Scientist: The target is a glutaredoxin family protein from Corynebacterium: MIENFSTQPQTPTHHPTHHVDFVSRSTCGSCQRVLAQIRPVVDRFGATLRVIEVDADGVDQEWAMEFGDRVPVVLVDDEEIGCWEIDNEELIDALQG

The starting minibinder is: SVDAFLATLSRSQKEQLLARVRRETRITFREHIVKRLQILALKKQLAEEGGNDPEIIRQIIRLQIIREIHKMILWRLLSLRESVKQSIANQ

In silico complex, binder last:
């Protein structure tokens, strides 16, 4: 006999998972360095990371139009937090919210 | 010079400056995107109305100039941010 169903869902005790977009371009000399810089932070917080190569086939041209002359760009939950040189403290602050 | 000015500040004053620079940078990013969206709406309107309304064209140009100014401001703010961070790290 079992069905002692005392399991009320417990309120989660951690922050929601965040989503990070990293906007890049193959002609960008610093983009790989900056991606390598931010990846440990993104991994530390368990956030998802999507790399958007703005010139790749199938990528919406809006990414290139908005961000292509300012790569690399980092967005957290669709909000830009930096471009060119990324401040890891700003990224951490965004991932803690 | 920026470095000479920073040398006159306490650590607490440098941290307050860094926070202000970060806030101004976020505001500028937001305005840069807002102006982009306004340009997109005006370009759509211009195309639907035959492509020749000179007032719409002037508004687009004004907004494009504002966005170029935003990039100049961002470059300066990000450069200042890195100088302040380095000054804090050197204490």
């Amino acid at each position: 006999m079992i069905e002692n169903f005392s399991t009320q869902p417990q309120t989660p005790t951690h922050h929601p998972t965040h989503h990070v977009d990293f906007v890049s371009r193959s002609t960008c000399g610093s983009c790989q360095r900056v991606l390598a810089q931010i990846r440990p932070v993104v991994d530390r917080f368990g956030a998802t990371l999507r790399v958007i190569e703005v010139d790749a086939d199938g990528v919406d041209q809006e990414w290139a139009m908005e961000f292509g002359d300012r790569v690399p760009v980092v967005l957290v939950d669709d909000e830009e937090i930096g471009c060119w040189e990324i401040d890891n403290e700003e990224l951490i602050d965004a991932l803690q919210g | 010079s920026v470095d000479a000015f920073l040398a006159t500040l306490s650590r607490s004053q440098k941290e307050q400056l860094l926070a202000r620079v970060r806030r101004e940078t976020r505001i500028t990013f937001r305005e840069h995107i807002v102006k982009r969206l306004q340009i997109l709406a005006l370009k759509k309107q211009l195309a639907e109305e035959g492509g020749n309304d000179p007032e719409i064209i002037r508004q687009i140009i004004r907004l494009q100039i504002i966005r170029e100014i935003h990039k100049m401001i961002l470059w300066r703010l990000l450069s200042l941010r890195e100088s302040v961070k380095q000054s804090i790290a050197n204490q």

Where do they meet?

Colleague: The binder's second and third helices cover the target's strand from Glu80 to Cys83 and the adjoining Trp84. Around them, binder arginines and lysines pair with target Glu62, Glu66, Asp69, Asp87 and Glu90. All structures and binding outcomes here are computed, not measured.

Scientist: The first trial is His32 to Glu. That histidine hydrogen-bonds to target Arg70 and rests against it. What happens?

Colleague: The mutation is predicted to weaken binding, and no reliable pose emerges. An acid might seem to suit Arg70, but nearby target Glu66 may repel it.

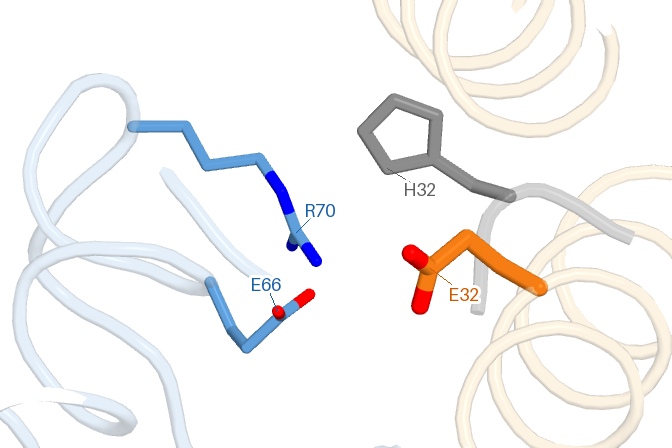
His32 to Glu beside target Glu66 and Arg70, with the old side chain gray, the new one orange and target residues blue. Here and below, any dashes link polar atoms that lie close in one sampled model; a bond that most other predictions lack is treated as absent in the text.

Scientist: What about Arg36 to Phe? The arginine forms salt bridges with target Glu62 and Glu66 and touches Met65.

Colleague: This variant is less likely to bind, by the model. Its placement is uncertain, so the contacts cannot say why.

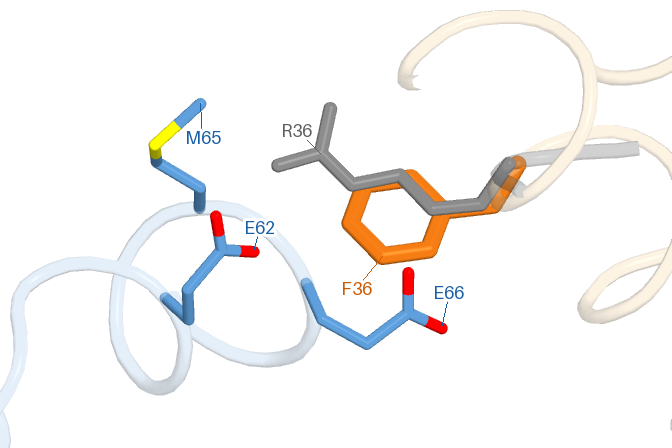
Arg36 to Phe, overlaid on the earlier pose, near target Glu62, Met65 and Glu66.

Scientist: And Leu78 to Asn, where the third helix lies against target Cys83 and Trp84?

Colleague: That is predicted to strengthen binding, giving the best design so far. Asn78 hydrogen-bonds to the backbone of Cys83, which suggests that a small amide suits this exposed stretch of strand.

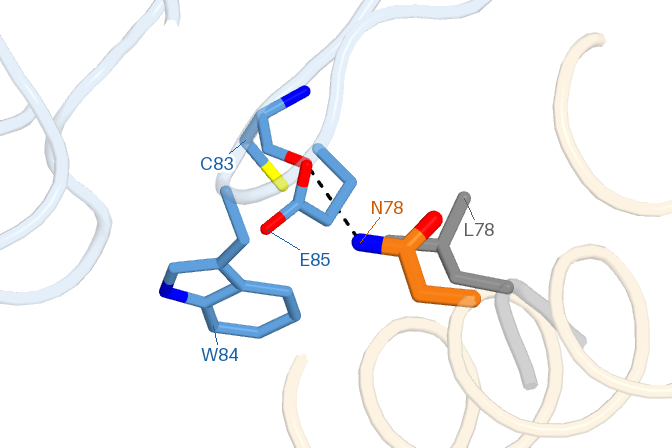
Leu78 to Asn beside target Cys83, Trp84 and Glu85.

Scientist: With Asn78 carried forward, what does Glu82 to Trp do? The glutamate has no lasting target contact.

Colleague: The result is expected to be a much weaker binder, with no dependable pose. Lost contacts don't explain it, though the bulky ring may crowd the interface.

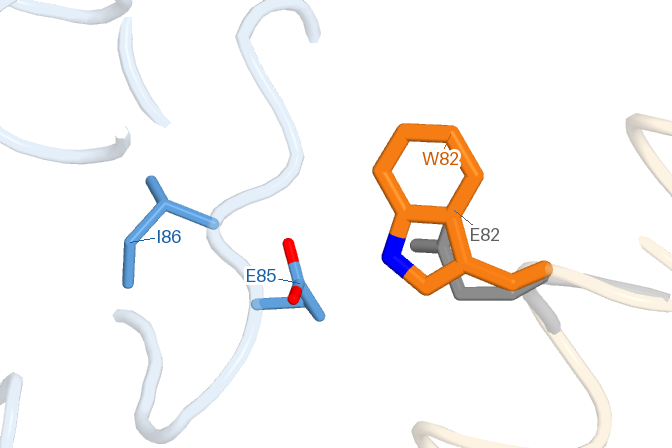
Glu82 to Trp, overlaid on the earlier pose, near target Glu85 and Ile86.

Scientist: How about His32 to Ser? In the best design so far, the histidine only grazes target Glu66 and Arg70.

Colleague: Binding is predicted to weaken greatly, and the binder cannot be placed reliably. Since glutamate also falls short, the ring's shape may matter more than its light contacts suggest.

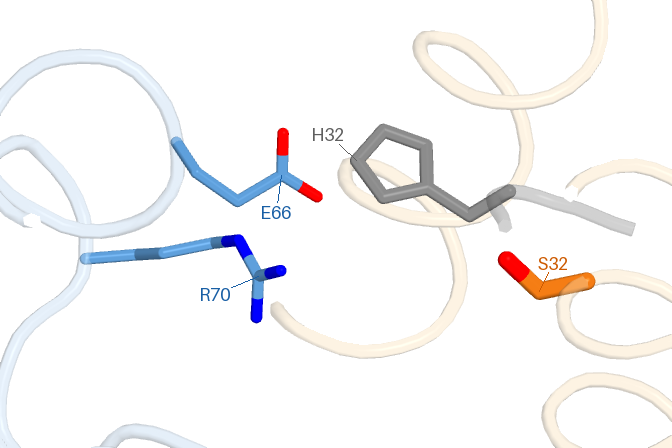
His32 to Ser beside target Glu66 and Arg70.

Scientist: Binder Lys85 just brushes target Asp87. What comes of Lys85 to Arg?

Colleague: By the model, it is far less likely to bind, and its pose is unresolved. The charge is unchanged, so arginine's broader tip may be a poor fit.

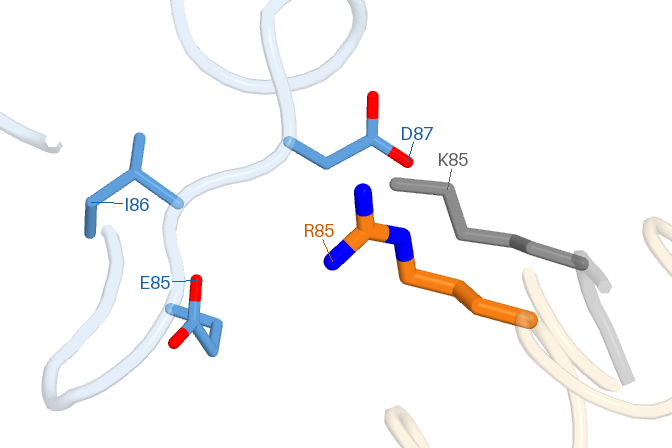
Lys85 to Arg beside target Glu85, Ile86 and Asp87.

Scientist: Take Glu82 to His together with Lys85 to Asn. The glutamate has no steady partner, and the lysine lightly touches target Asp87.

Colleague: The pair is predicted to weaken binding sharply. There is no trustworthy pose, and neither mutation can be blamed separately.

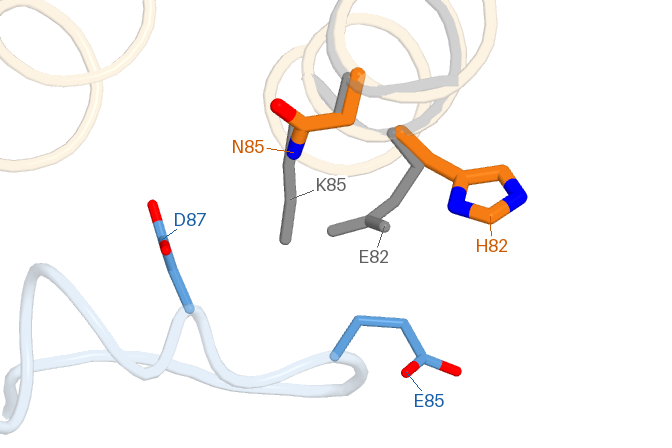
Glu82 to His and Lys85 to Asn, overlaid on the earlier pose, near target Glu85 and Asp87.

Scientist: What about Leu74 to Lys? The leucine sits against target Trp84.

Colleague: This design is predicted to bind much more weakly, without a settled pose. The tryptophan ring probably prefers a nonpolar neighbor to a charge that is costly to bury.

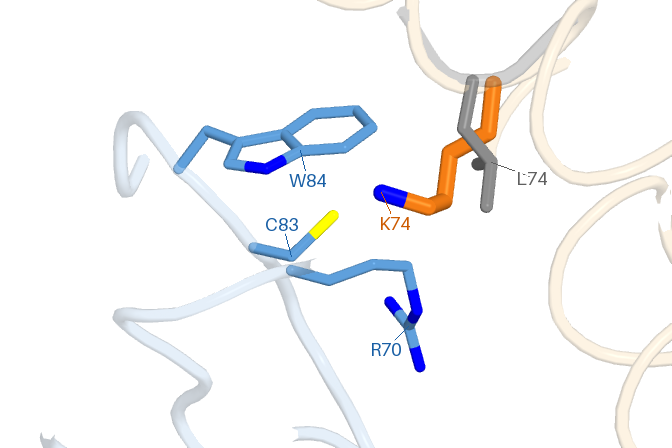
Leu74 to Lys, overlaid on the earlier pose, near target Arg70, Cys83 and Trp84.

Scientist: And Asn78 to Glu, at the hydrogen bond to target Cys83's backbone?

Colleague: A far weaker binder is expected, with no clear placement. Glutamate is longer, cannot donate a hydrogen bond as the amide can, and brings negative charge to an acidic surface. Any of these could contribute.

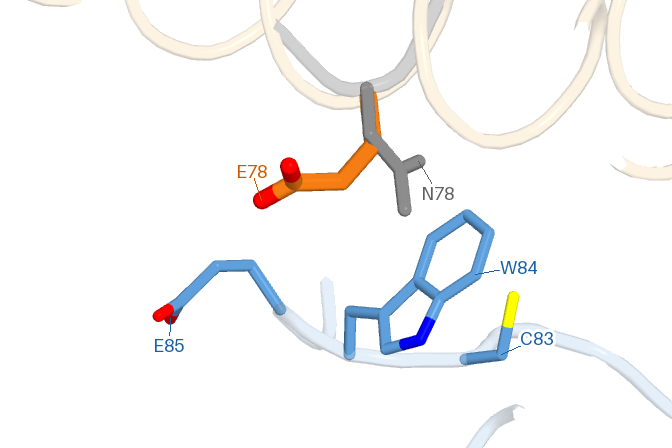
Asn78 to Glu, overlaid on the earlier pose, near target Cys83, Trp84 and Glu85.

Scientist: Consider Arg22 to Lys with Arg26 to Met. Arg22 pairs with target Asp87 and Glu89 and touches Glu90, while Arg26 pairs with Glu90.

Colleague: Together they make the design much less likely to bind, by the model, and leave its pose uncertain. Poorer pairing with this acidic cluster is plausible, but each mutation's share is unknown.

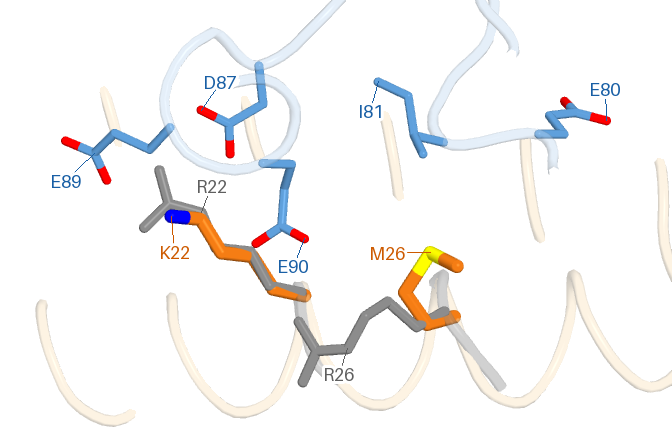
Arg22 to Lys and Arg26 to Met, overlaid on the earlier pose, near target Asp87, Glu89 and Glu90.

Scientist: What about Arg36 to Phe with Leu74 to Ile? Here the arginine forms a salt bridge with target Glu66, and the leucine touches target Trp84.

Colleague: This variant is predicted to bind far more tightly and becomes the best design so far. Phe36 lies against target Met65 and Glu66, while Ile74 keeps the Trp84 contact, so nonpolar fit may improve. The earlier Phe36 variant had neither Ile74 nor Asn78, so the ring's effect may depend on context, and neither mutation gets sole credit.

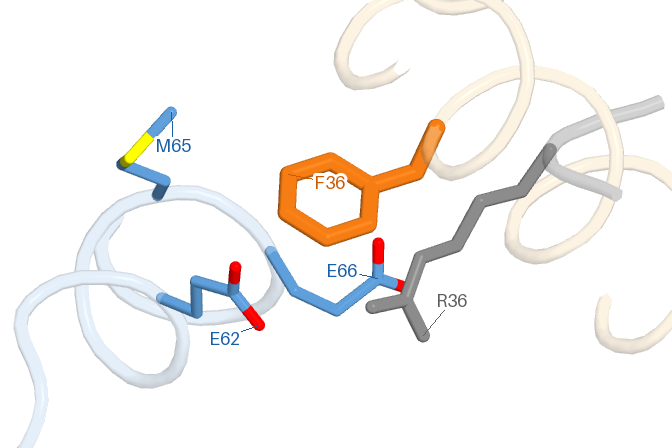
Arg36 to Phe beside target Glu62, Met65 and Glu66.

Scientist: Keeping that design as the base, how do Lys71 to Glu and Ile74 to Glu fare? The lysine pairs with target Asp69 and touches Arg70, and both residues contact target Trp84.

Colleague: They are predicted to weaken binding greatly, and no convincing pose remains. Repulsion from Asp69 and a charge against Trp84 are both possible causes.

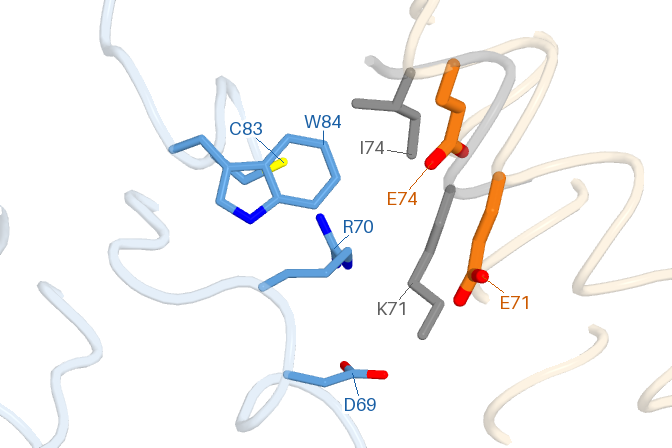
Lys71 to Glu and Ile74 to Glu, overlaid on the earlier pose, near target Asp69, Arg70, Cys83 and Trp84.

Scientist: And Glu68 to Asp with Lys85 to Arg? The glutamate sits near the like charge of target Asp69, and the lysine now pairs with target Asp87.

Colleague: That is expected to be a weaker binder. Asp68 has no steady contact, and Arg85 only skims target Glu85. The binder shifts: its Arg30 and His32 gain contacts with target Glu79 and Glu66, while its Arg22, Arg26 and Phe29 lose target Glu89, Glu90 and Ile81, respectively. Those losses, with the Asp87 salt bridge, may outweigh the gains.

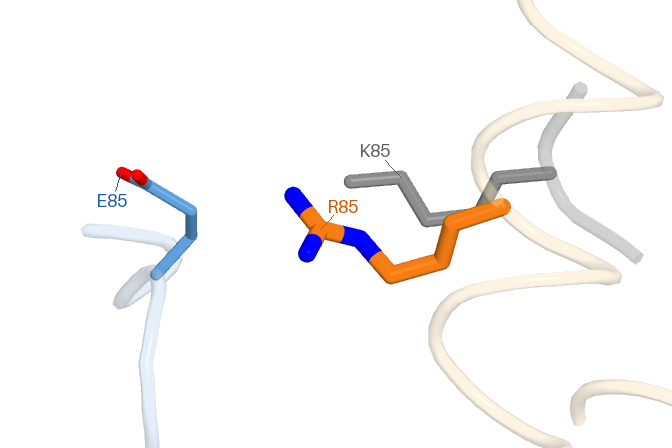
Lys85 to Arg near target Glu85, with the old binder overlaid on the new pose.

Scientist: What of Phe36 to Ala with Arg67 to Thr? The ring rests on target Met65 and Glu66, which the arginine scarcely reaches.

Colleague: The model makes this design far less likely to bind and gives it no reliable position. Alanine probably leaves the ring's patch uncovered, though losing the arginine's charge could matter too.

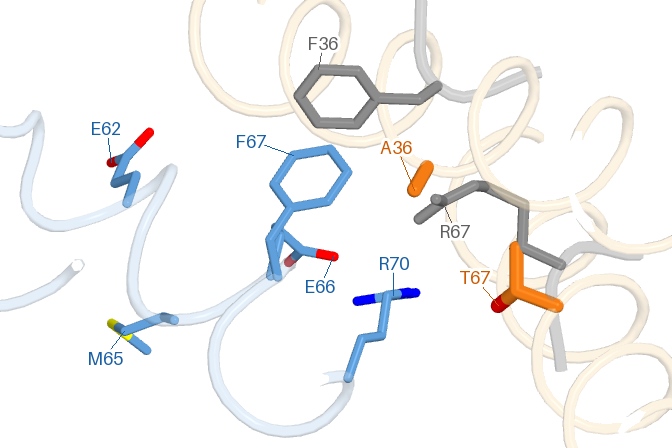
Phe36 to Ala and Arg67 to Thr near target Glu62, Met65, Glu66, Phe67 and Arg70.

Scientist: How about Ile33 to Arg, on the second helix? The isoleucine makes only glancing contact with target Glu66.

Colleague: Binding is predicted to strengthen greatly, making this the best design so far. Arg33 lies along Glu66 and forms a salt bridge with it. That may restore the charge pairing Arg36 once supplied while Phe36 keeps its packing.

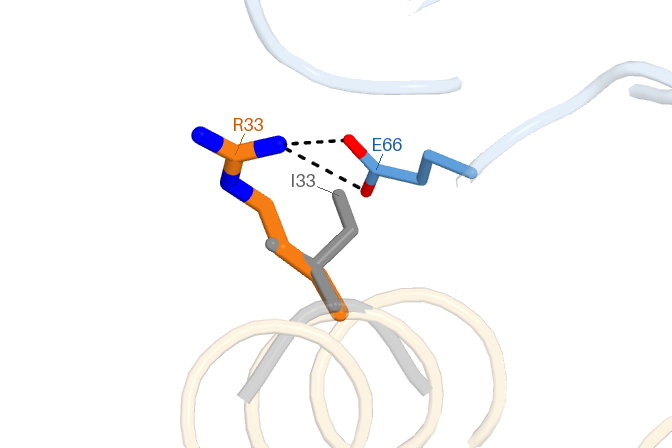
Ile33 to Arg beside target Glu66.

Scientist: With Arg33 in place, what does Phe29 to Asn do? The ring spans target Glu80, Ile81, Gly82 and Cys83.

Colleague: The variant is predicted to bind much more weakly. Asn29 touches only Glu80. Binder Lys71 gains contact with target Trp84, and binder Arg81 hydrogen-bonds to target Glu85's backbone, but these apparently cannot replace a broad ring covering the space over the glycine.

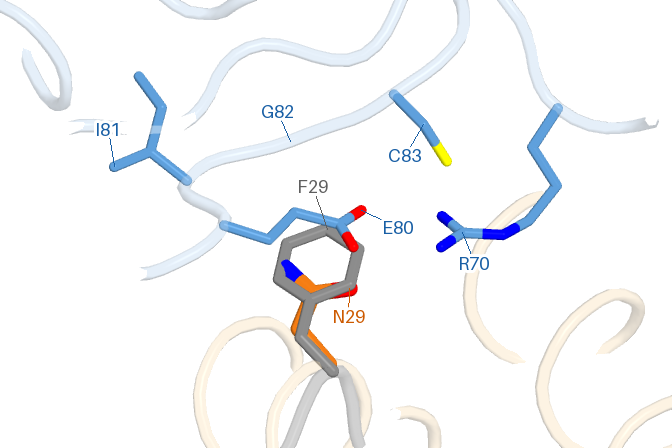
Phe29 to Asn near target Arg70 and the strand from Glu80 to Cys83.

Scientist: Which design is best overall?

Colleague: The one carrying Ile33 to Arg, Arg36 to Phe, Leu74 to Ile and Leu78 to Asn. It is expected to be a far stronger binder than the start, and its interface is modelled with confidence.

Its sequence is: SVDAFLATLSRSQKEQLLARVRRETRITFREHRVKFLQILALKKQLAEEGGNDPEIIRQIIRLQIIREIHKMIIWRLNSLRESVKQSIANQ

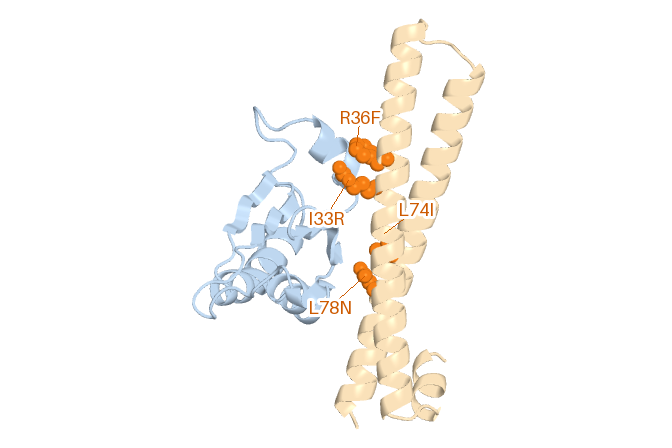
The whole final complex, with the target pale blue, the binder pale orange and side chains that differ from the start as orange spheres.

Scientist: So what does this target want from a binder?

Colleague: The predictions favor nonpolar packing surrounded by positive charge. That means an aromatic ring at binder position 29 over the target's strand, Ile74 and Trp75 against target Trp84, and a neutral amide at 78 for target Cys83's backbone. Phe36 on target Met65 is favored in the company of Ile74 and Asn78.

Around that center, binder Arg33 pairs with target Glu66, Lys71 with target Asp69, Arg30 with target Glu79, Arg81 and Lys85 with target Asp87, and Arg22 with target Asp87, Glu89 and Glu90.

On the binder, the predictions argue against glutamate at 32 or 78, charge at 74, small replacements for Phe29 or His32, tryptophan at 82 and arginine at 85. Even a residue with little contact, or a swap that preserves charge, can matter greatly to predicted binding.